The target was a UPF0175 family protein.

Target sequence: MRTIDVPSDVYDSIPVPEDEREDVLRRELAVSLYREGMLSFGTARELADLSRKEFHQLLGDRNVERHYTTEELADDLEYGQR

Starting antibody Fv, numbered sequentially along each chain: VH: QVQLQESGPGLVKPSETLSLTCTVSGFFVGDAYNHWVRQAPGKGLEWLGVITPDGKTYYNTPFTSRLTISVDTSKNQFSLKLSSVTAADTAVYYCARKEGGGSPHWGQGTLVTVSS VL: EIVLTQSPDFQSVTPKEKVTITCRASQSIITLLHWYQQKPDQSPKLLIKHALILESGIPSRFSGSGSGTDFTLTINSLEAEDAATYYCQQRFSYPYTFGQGTKLEIK

Structure prediction before any mutation:
């Protein structure tokens, strides 16, 4: 498990209650890295700790376009068959 | 496995202080956000407040003058004190625990009746 | 304080039917909303985190959706064991608040 240090003043100013903050930050990081093409769908989903269906829904809610590699196409086909 | 158990007197007289303790098993009480929630008979859930790992407290507005939440790390417990109680404070009191990530864990709840 | 208003307050439902419960927030809470199930004499049980995330061990017939102010809990094929009271809770800002509850009964 890897961690990053966040200055206390910066962390304390994030406008989300502390007991929700870690999960919110993790999801925003996953979405951002996926949007920028830095993580595959599967790896970003693991970072967000979401099921395939849930991560698809999150990306749709954020208007994030999907990147279609062979792996991502296979994931979309499985999701579509629910 | 995290387990939480509320304990304290089931009957409290009006104007006295309601005092409850939540005993945490399986994890250190100081690593979590420790909440109290109550539910009056036949009514909905009401969040009372939280104490954070660094000792900050946040209380629901109606309780800011009467409520104290504290942690005892040596006993792995956190506590609720609600002063100047009335019949309106009769409820099942739940403790709940959440780390910075993941899901909350709830105690079983304990009924406290405020009655003469 | 953020007020959560649930609809309906009460619903009598037939097994196997689809059930929809709504929660409306008095201001945007983004997606920071939990859904709880509570049966008589039991602690609340978390079903859905952050509007859409199914809690581990919860049957897949439960799902959540919504963001901003309007949220929905769906039970896609009601089972008899789903008779309970359901609460939404916002976790966007202190004080955390709950909706007034929705009671589901089996016809």
């Amino acid at each position: 498990m890897r961690t990053i240090d966040v200055p206390s003043d910066v962390y304390d100013s994030i406008p989300v209650p502390e007991d929700e903050r870690e999960d919110v930050l993790r999801r925003e990081l996953a979405v951002s890295l996926y949007r920028e093409g830095m993580l595959s769908f599967g790896t970003a989903r693991e970072l967000a700790d979401l099921s395939r269906k849930e991560f698809h829904q999150l990306l749709g809610d954020r208007n994030v376009e999907r990147h279609y590699t062979t792996e991502e196409l296979a994931d979309d086909l499985e999701y579509g068959q629910r | 496995q995290v387990q939480l158990q509320e304990s304290g007197p089931g009957l409290v007289k009006p104007s006295e202080t309601l005092s409850l303790t939540c005993t945490v098993s399986g994890f250190f009480v100081g690593d979590a956000y420790n909440h109290w929630v109550r539910q009056a008979p036949g009514k909905g859930l009401e969040w009372l407040g939280v104490i954070t790992p660094d000792g900050k407290t946040y209380y629901n507005t109606p309780f800011t003058s009467r409520l104290t939440i504290s942690v005892d790390t040596s006993k792995n417990q956190f506590s609720l004190k609600l002063s100047s109680v009335t019949a309106a404070d009769t409820a099942v009191y739940y403790c709940a625990r959440k780390e910075g990530g993941g899901s909350p864990h709830w105690g079983q709840g304990t009924l406290v009746t405020v009655s003469s | 304080e953020i007020v959560l208003t649930q609809s309906p307050d009460f619903q009598s439902v037939t097994p196997k039917e689809k059930v929809t419960i709504t929660c409306r927030a008095s201001q945007s809470i983004i997606t920071l909303l939990h859904w709880y199930q509570q049966k008589p004499d039991q602690s609340p049980k978390l079903l859905i985190k952050h509007a859409l995330i199914l809690e581990s061990g919860i049957p897949s017939r439960f799902s959540g959706s919504g963001s901003g102010t309007d949220f929905t809990l769906t039970i896609n094929s009601l089972e008899a064991e789903d008779a309970a009271t359901y609460y939404c809770q916002q976790r966007f800002s202190y004080p955390y608040t709950f909706g007034q509850g929705t009671k589901l009964e089996i016809k």

All structures and binding effects described here are computed predictions that have yet to be checked by experiment.

## Trial 1

Heavy-chain G100N/light-chain Y94M was predicted to be strongly damaging relative to the starting design. Heavy-chain Gly100 in CDR-H3 had brushed the target's mostly acidic stretch from Glu18 to Asp23, while light-chain Tyr94 in CDR-L3 had rested on target Pro17. The variant could not be placed reliably on the target, and neither mutation could be blamed alone.

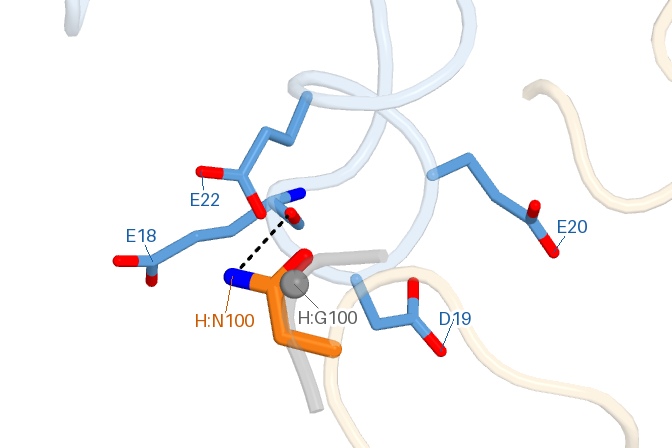
Heavy-chain G100N near target Glu18, Asp19, Glu20 and Glu22, with the old side chain in gray, the new in orange and target residues in blue. Here and below, any dashes link polar atoms that lie close in one sampled model; the discussion ignores those that don't recur across predictions.

## Trial 2

On its own, heavy-chain G100D was predicted to be damaging. Its contacts were uncertain, but aspartate added a negative charge where glycine had skirted target Glu18, Asp19, Glu20, Glu22 and Asp23, making repulsion a plausible cause.

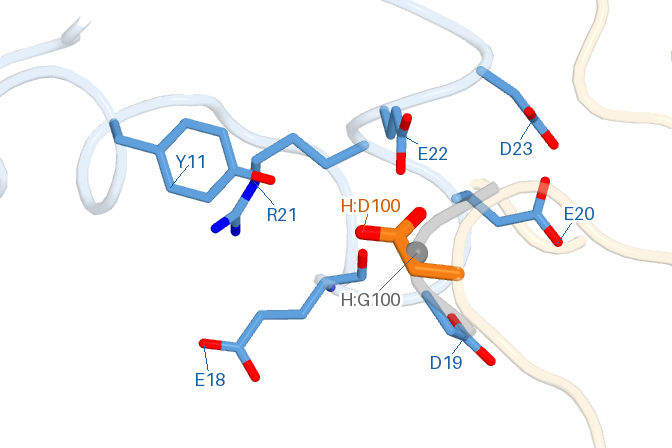
Heavy-chain G100D beside the target stretch from Glu18 to Asp23.

## Trial 3

The pair heavy-chain Y33K/light-chain I53L was predicted to be severely damaging. Heavy-chain Tyr33 in CDR-H1 had lain against target Glu18 and Asp19, and light-chain Ile53 in CDR-L2 against target Arg27, Leu50 and Glu54. Losing the ring or moving the aliphatic branch may have spoiled the fit, but no dependable structure emerged to show this.

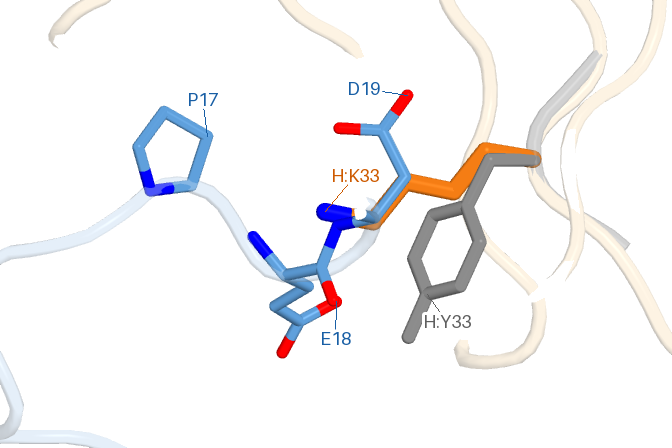
Heavy-chain Y33K laid onto the earlier design's pose, with target Pro17, Glu18 and Asp19.

## Trial 4

Light-chain L52V/Y96R was predicted to be highly damaging. Leu52 in CDR-L2 had contacted target Glu54 and Gln57, while Tyr96 in CDR-L3 had covered target Pro17 and Asp19 and hydrogen-bonded to the latter. Although arginine could in principle pair with Asp19, the modelled complex was too uncertain to assign new contacts.

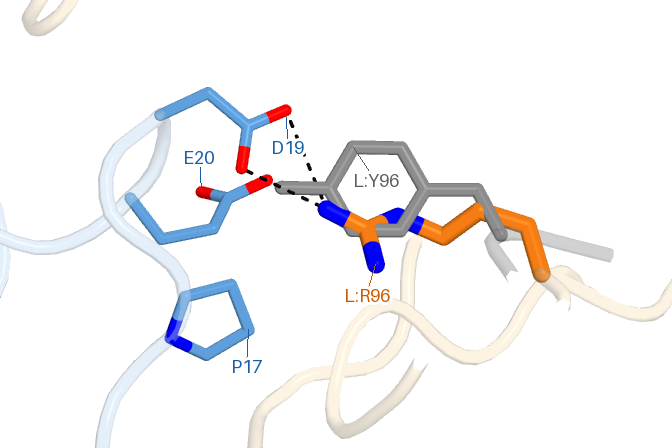
Light-chain Y96R near target Pro17, Asp19 and Glu20.

## Trial 5

For light-chain L52D/R91N, the predicted effect was strongly damaging. Arg91 in CDR-L3 had formed salt bridges with target Asp19 and Glu20, which neutral asparagine cannot do. Aspartate also put a negative charge where Leu52 had met target Glu54. Either change could have contributed, and the variant's binding mode remained unresolved.

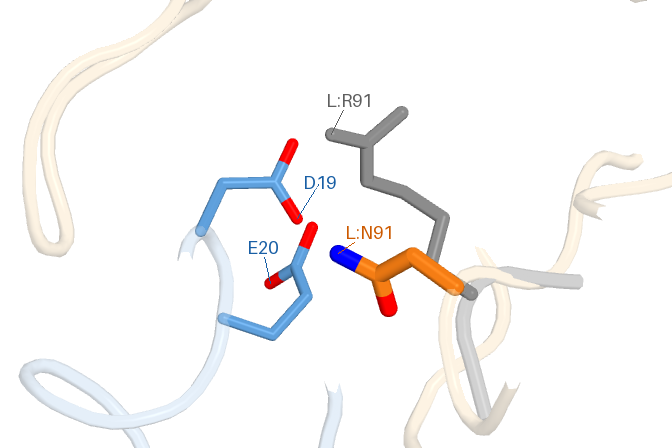
Light-chain R91N superimposed on the earlier design's pose, with target Asp19 and Glu20.

## Trial 6

Heavy-chain G100A/light-chain L32M was predicted to be damaging. Alanine added a methyl group near the target's acidic stretch, and flexible methionine replaced a CDR-L1 leucine that had leaned on target Val24. Without a trustworthy model of the complex, the cause was unclear.

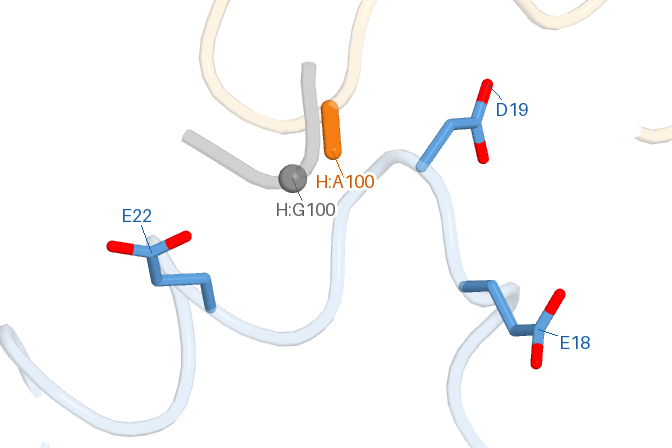
Heavy-chain G100A with target Glu18, Asp19 and Glu22.

## Trial 7

A damaging effect was predicted for heavy-chain Y33I/light-chain Y96F. Both tyrosines had touched target Asp19. The first mutation removed an aromatic ring and the second a hydrogen-bonding hydroxyl, but the new contacts were uncertain and the pairing did not show whether either loss mattered alone.

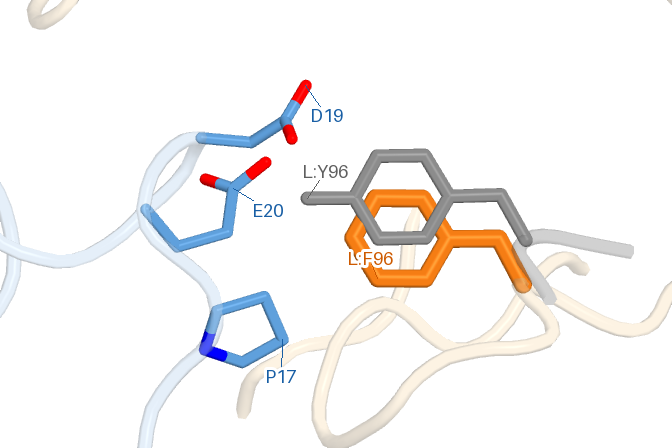
Light-chain Y96F beside target Pro17, Asp19 and Glu20.

## Trial 8

The single mutation heavy-chain K98R was predicted to be severely damaging. Lys98 in CDR-H3 had lain against target Asp19 and hydrogen-bonded to its backbone. Arginine kept the positive charge, so its bulkier, planar tip may have fitted poorly, though no reliable pose was available to confirm this.

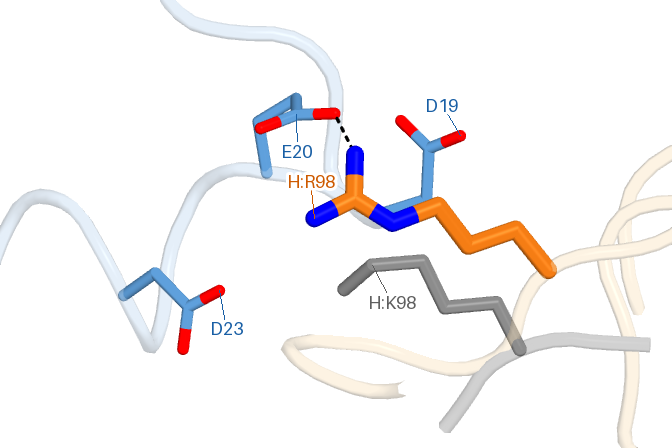
Heavy-chain K98R near target Asp19, Glu20 and Asp23.

## Trial 9

Heavy-chain G102D/light-chain Y96N was predicted to be highly damaging. The backbone of heavy-chain Gly102 in CDR-H3 had hydrogen-bonded to target Asp23, so an aspartate there may have been repelled. The light-chain mutation also put a small polar group where tyrosine had met target Pro17 and Asp19. Neither new side chain could be located with confidence.

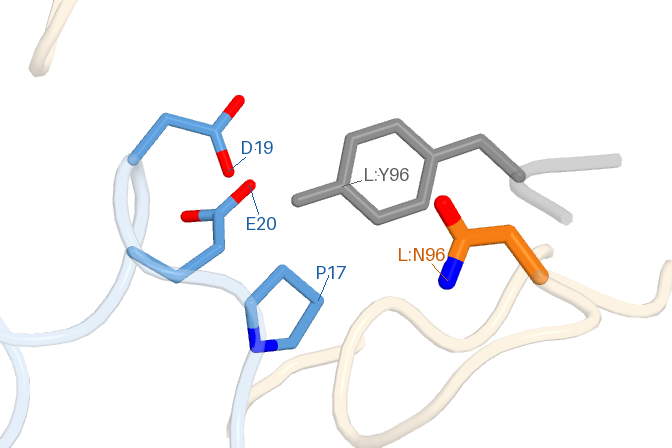
Light-chain Y96N with target Pro17, Asp19 and Glu20.

## Trial 10

With light-chain L32Y/I53L, the predicted effect was strongly damaging. Tyrosine may have crowded the spot where Leu32 had met target Val24, or leucine may have disturbed the packing of Ile53 against target Arg27, Leu50 and Glu54. Both variants containing I53L lacked a credible pose, but neither isolated it. The starting design remained the best design so far.

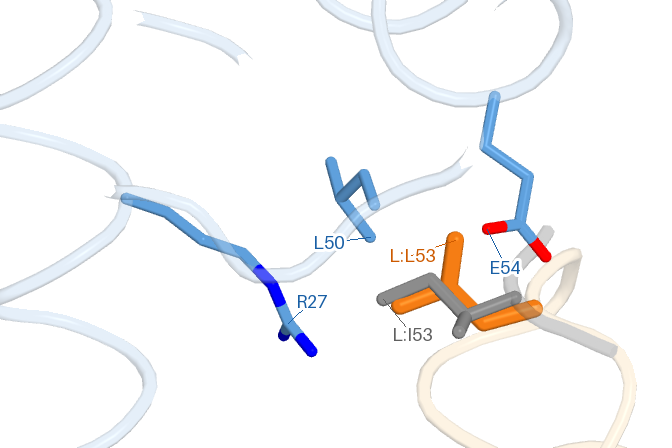
Light-chain I53L near target Arg27, Leu50 and Glu54.

## Trial 11

Heavy-chain G101A/light-chain R91H was predicted to be tolerated, with essentially no change, and was not carried forward. Heavy-chain Ala101 in CDR-H3 lost the glycine's backbone hydrogen bond to target Glu22. Light-chain His91 hydrogen-bonded to target Glu20 in place of the arginine's salt bridges, and heavy-chain His35 lost its hydrogen bond to target Asp19. Heavy-chain Lys98 gained salt bridges with both acids, which may have compensated.

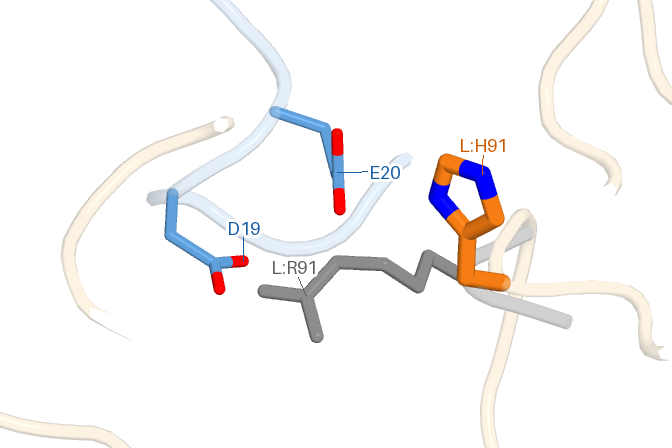
Light-chain R91H beside target Asp19 and Glu20.

## Trial 12

Light-chain T31D was predicted to be advantageous and gave the best design so far. Thr31 in CDR-L1 had made no consistent contact, whereas aspartate formed salt bridges with target Arg27 and Arg62. Matching this basic patch on an otherwise largely acidic surface probably explained the gain. Elsewhere, light-chain His34 gained a hydrogen bond to target Glu20, while light-chain Arg91 lost its salt bridge with target Asp19.

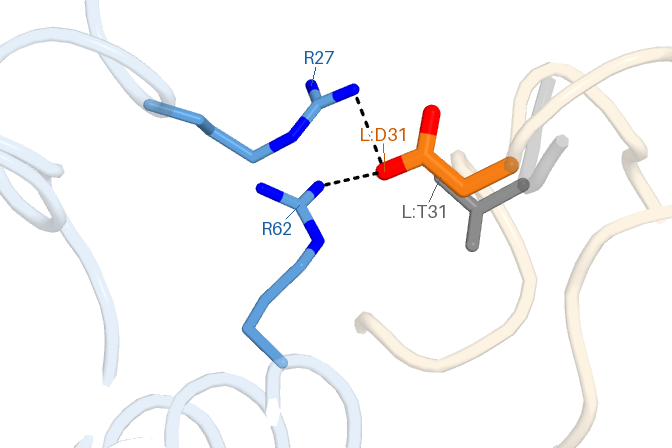
Light-chain T31D with target Arg27 and Arg62.

## Trial 13

Added to that design, light-chain A51S/Y96L was predicted to be strongly advantageous, and both mutations were kept. Ser51 in CDR-L2 grazed target Asp61, where alanine had made no lasting contact. Leu96 only brushed target Pro17, giving up the tyrosine's packing and hydrogen bond at target Asp19.

The benefit may therefore have been indirect. Heavy-chain Lys98 gained a salt bridge with target Asp19, and light-chain framework residues Gly66 and Ser67 gained hydrogen bonds to target Asp61, although heavy-chain Tyr33 and His35 lost their bonds to target Glu18 and Asp19, respectively. Neither mutation could be credited alone.

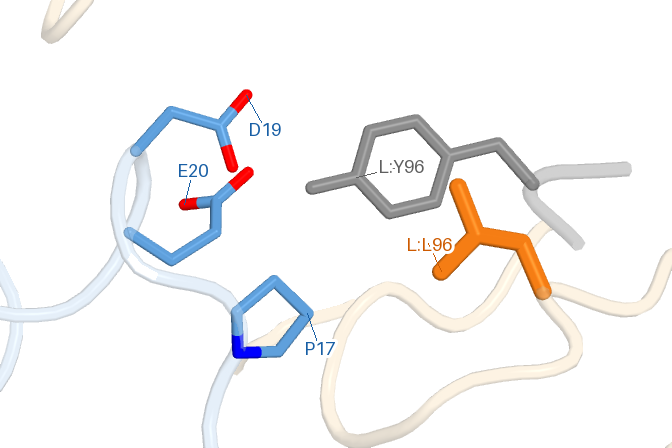
Light-chain Y96L near target Pro17, Asp19 and Glu20.

## Trial 14

Against the best design so far, heavy-chain Y33F/light-chain Y94N was predicted to be severely damaging. Heavy-chain Phe33 retained contact with target Asp19 and added Glu18, but light-chain Asn94 scarcely reached target Pro17. Aromatic rings pack well against proline, so that lost contact was a plausible cause, though the missing heavy-chain hydroxyl could also have mattered.

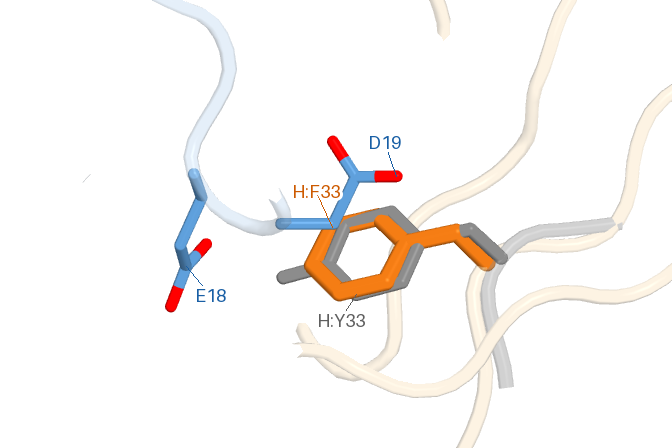
Heavy-chain Y33F beside target Glu18 and Asp19.

## Trial 15

Light-chain D31P/Y94F was predicted to be highly damaging. Proline removed the charge that had paired with target Arg27 and Arg62 and may have distorted CDR-L1. Phenylalanine preserved the ring that had met target Pro17 and seemed the milder change, but the effects were not separated and the bound structure was uncertain.

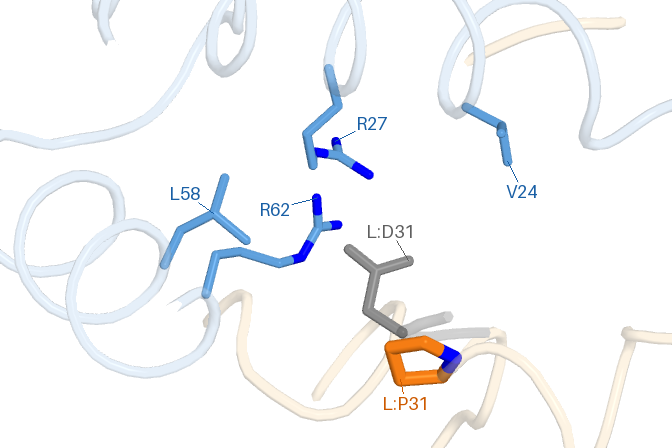
Light-chain D31P with target Val24, Arg27, Leu58 and Arg62.

## Trial 16

The pair heavy-chain G100K/light-chain F92Y was predicted to be advantageous and was carried forward. Where glycine had only grazed target Asp19, heavy-chain Lys100 lay against Asp19 and Glu22 and formed a salt bridge with the latter. Light-chain Tyr92 in CDR-L3 kept the phenylalanine's contact with target Val16 and extended to Pro15. A benefit from positive charge would agree with the result for heavy-chain G100D, but either mutation could have contributed.

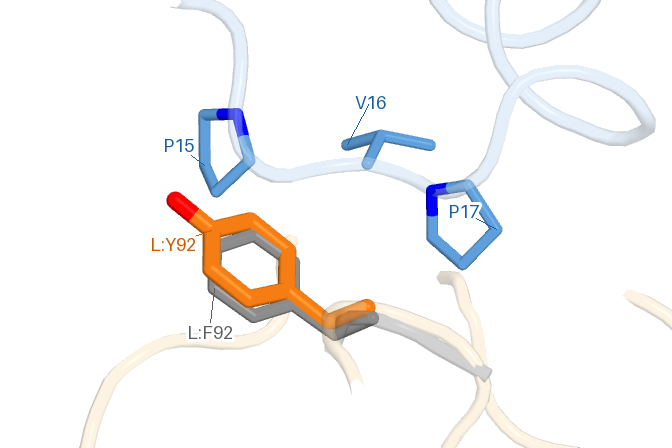
Light-chain F92Y near target Pro15, Val16 and Pro17.

## Trial 17

Light-chain Y92H/Y94E was predicted to be damaging relative to the best design so far. The smaller His92 made only glancing contact with target Pro15 through Pro17, and light-chain Ile30 lost contact with target Glu28. Glu94 still rested on target Pro17 but brought negative charge toward the acidic stretch. Looser packing, repulsion or both may have been responsible.

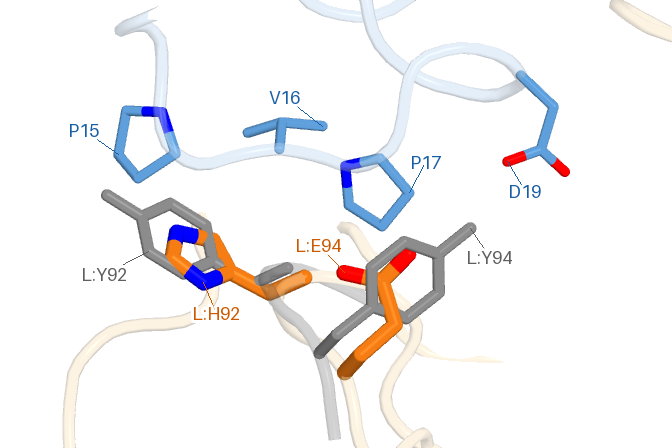
Light-chain Y92H/Y94E with target Pro15, Val16, Pro17 and Asp19.

## Trial 18

Tested alone, heavy-chain Y33K was predicted to be strongly damaging. Tyrosine had rested on target Asp19, whereas lysine formed salt bridges with both Glu18 and Asp19. However, heavy-chain Lys98 lost its hydrogen bond to the target Asp19 backbone and its salt bridge with Glu20, and light-chain Arg91 no longer packed against that glutamate. The new ion pairs apparently came at the expense of more valuable interactions.

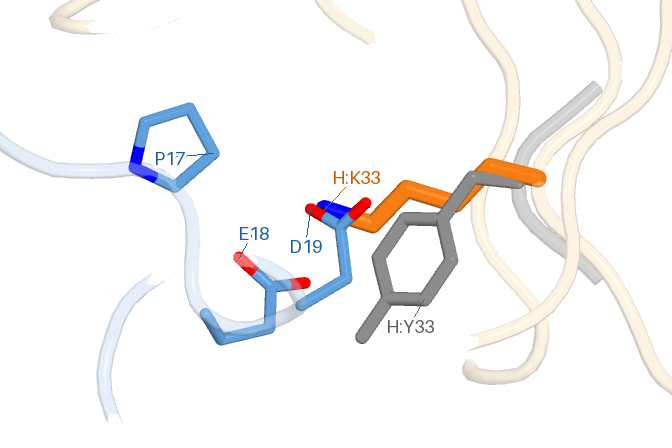
Heavy-chain Y33K beside target Pro17, Glu18 and Asp19.

## Final design

The best design overall came from trial 16 and carried heavy-chain G100K and light-chain T31D/A51S/F92Y/Y96L. Together, these mutations were predicted to be strongly advantageous relative to the start.

Final sequence: VH: QVQLQESGPGLVKPSETLSLTCTVSGFFVGDAYNHWVRQAPGKGLEWLGVITPDGKTYYNTPFTSRLTISVDTSKNQFSLKLSSVTAADTAVYYCARKEKGGSPHWGQGTLVTVSS VL: EIVLTQSPDFQSVTPKEKVTITCRASQSIIDLLHWYQQKPDQSPKLLIKHSLILESGIPSRFSGSGSGTDFTLTINSLEAEDAATYYCQQRYSYPLTFGQGTKLEIK

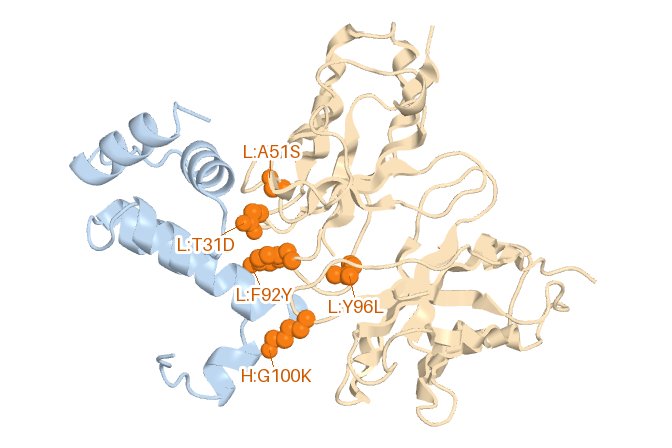
The final complex, with the target in pale blue, the binder in pale orange and side chains that differ from the start as orange spheres.

The predictions favored a binder that matched the target's charges locally. Heavy-chain Lys98 and Lys100 and light-chain Arg91 supplied positive charge to the patch formed by target Asp19, Glu20 and Glu22, while light-chain Asp31 paired with target Arg27 and Arg62.

Around these salt bridges, the favored design placed tyrosines at light-chain positions 92 and 94 against the target's Pro15 to Pro17 loop, and at heavy-chain position 33 against target Asp19. Aliphatic light-chain Ile30, Leu32, Leu52 and Ile53 covered the target's helices, and the light-chain framework hydrogen-bonded to target Gln57 and Asp61. Light-chain Ser51 and Leu96 were favored as a pair.

The single mutations argued against aspartate at heavy-chain position 100, arginine at 98 and lysine at 33. Less directly, the paired mutations argued against removing light-chain Asp31 or replacing the light-chain tyrosines at 92 and 94 with smaller polar residues. Even on this acidic surface, positive charge appeared to be favored only where the side chain fitted and left neighboring interactions intact.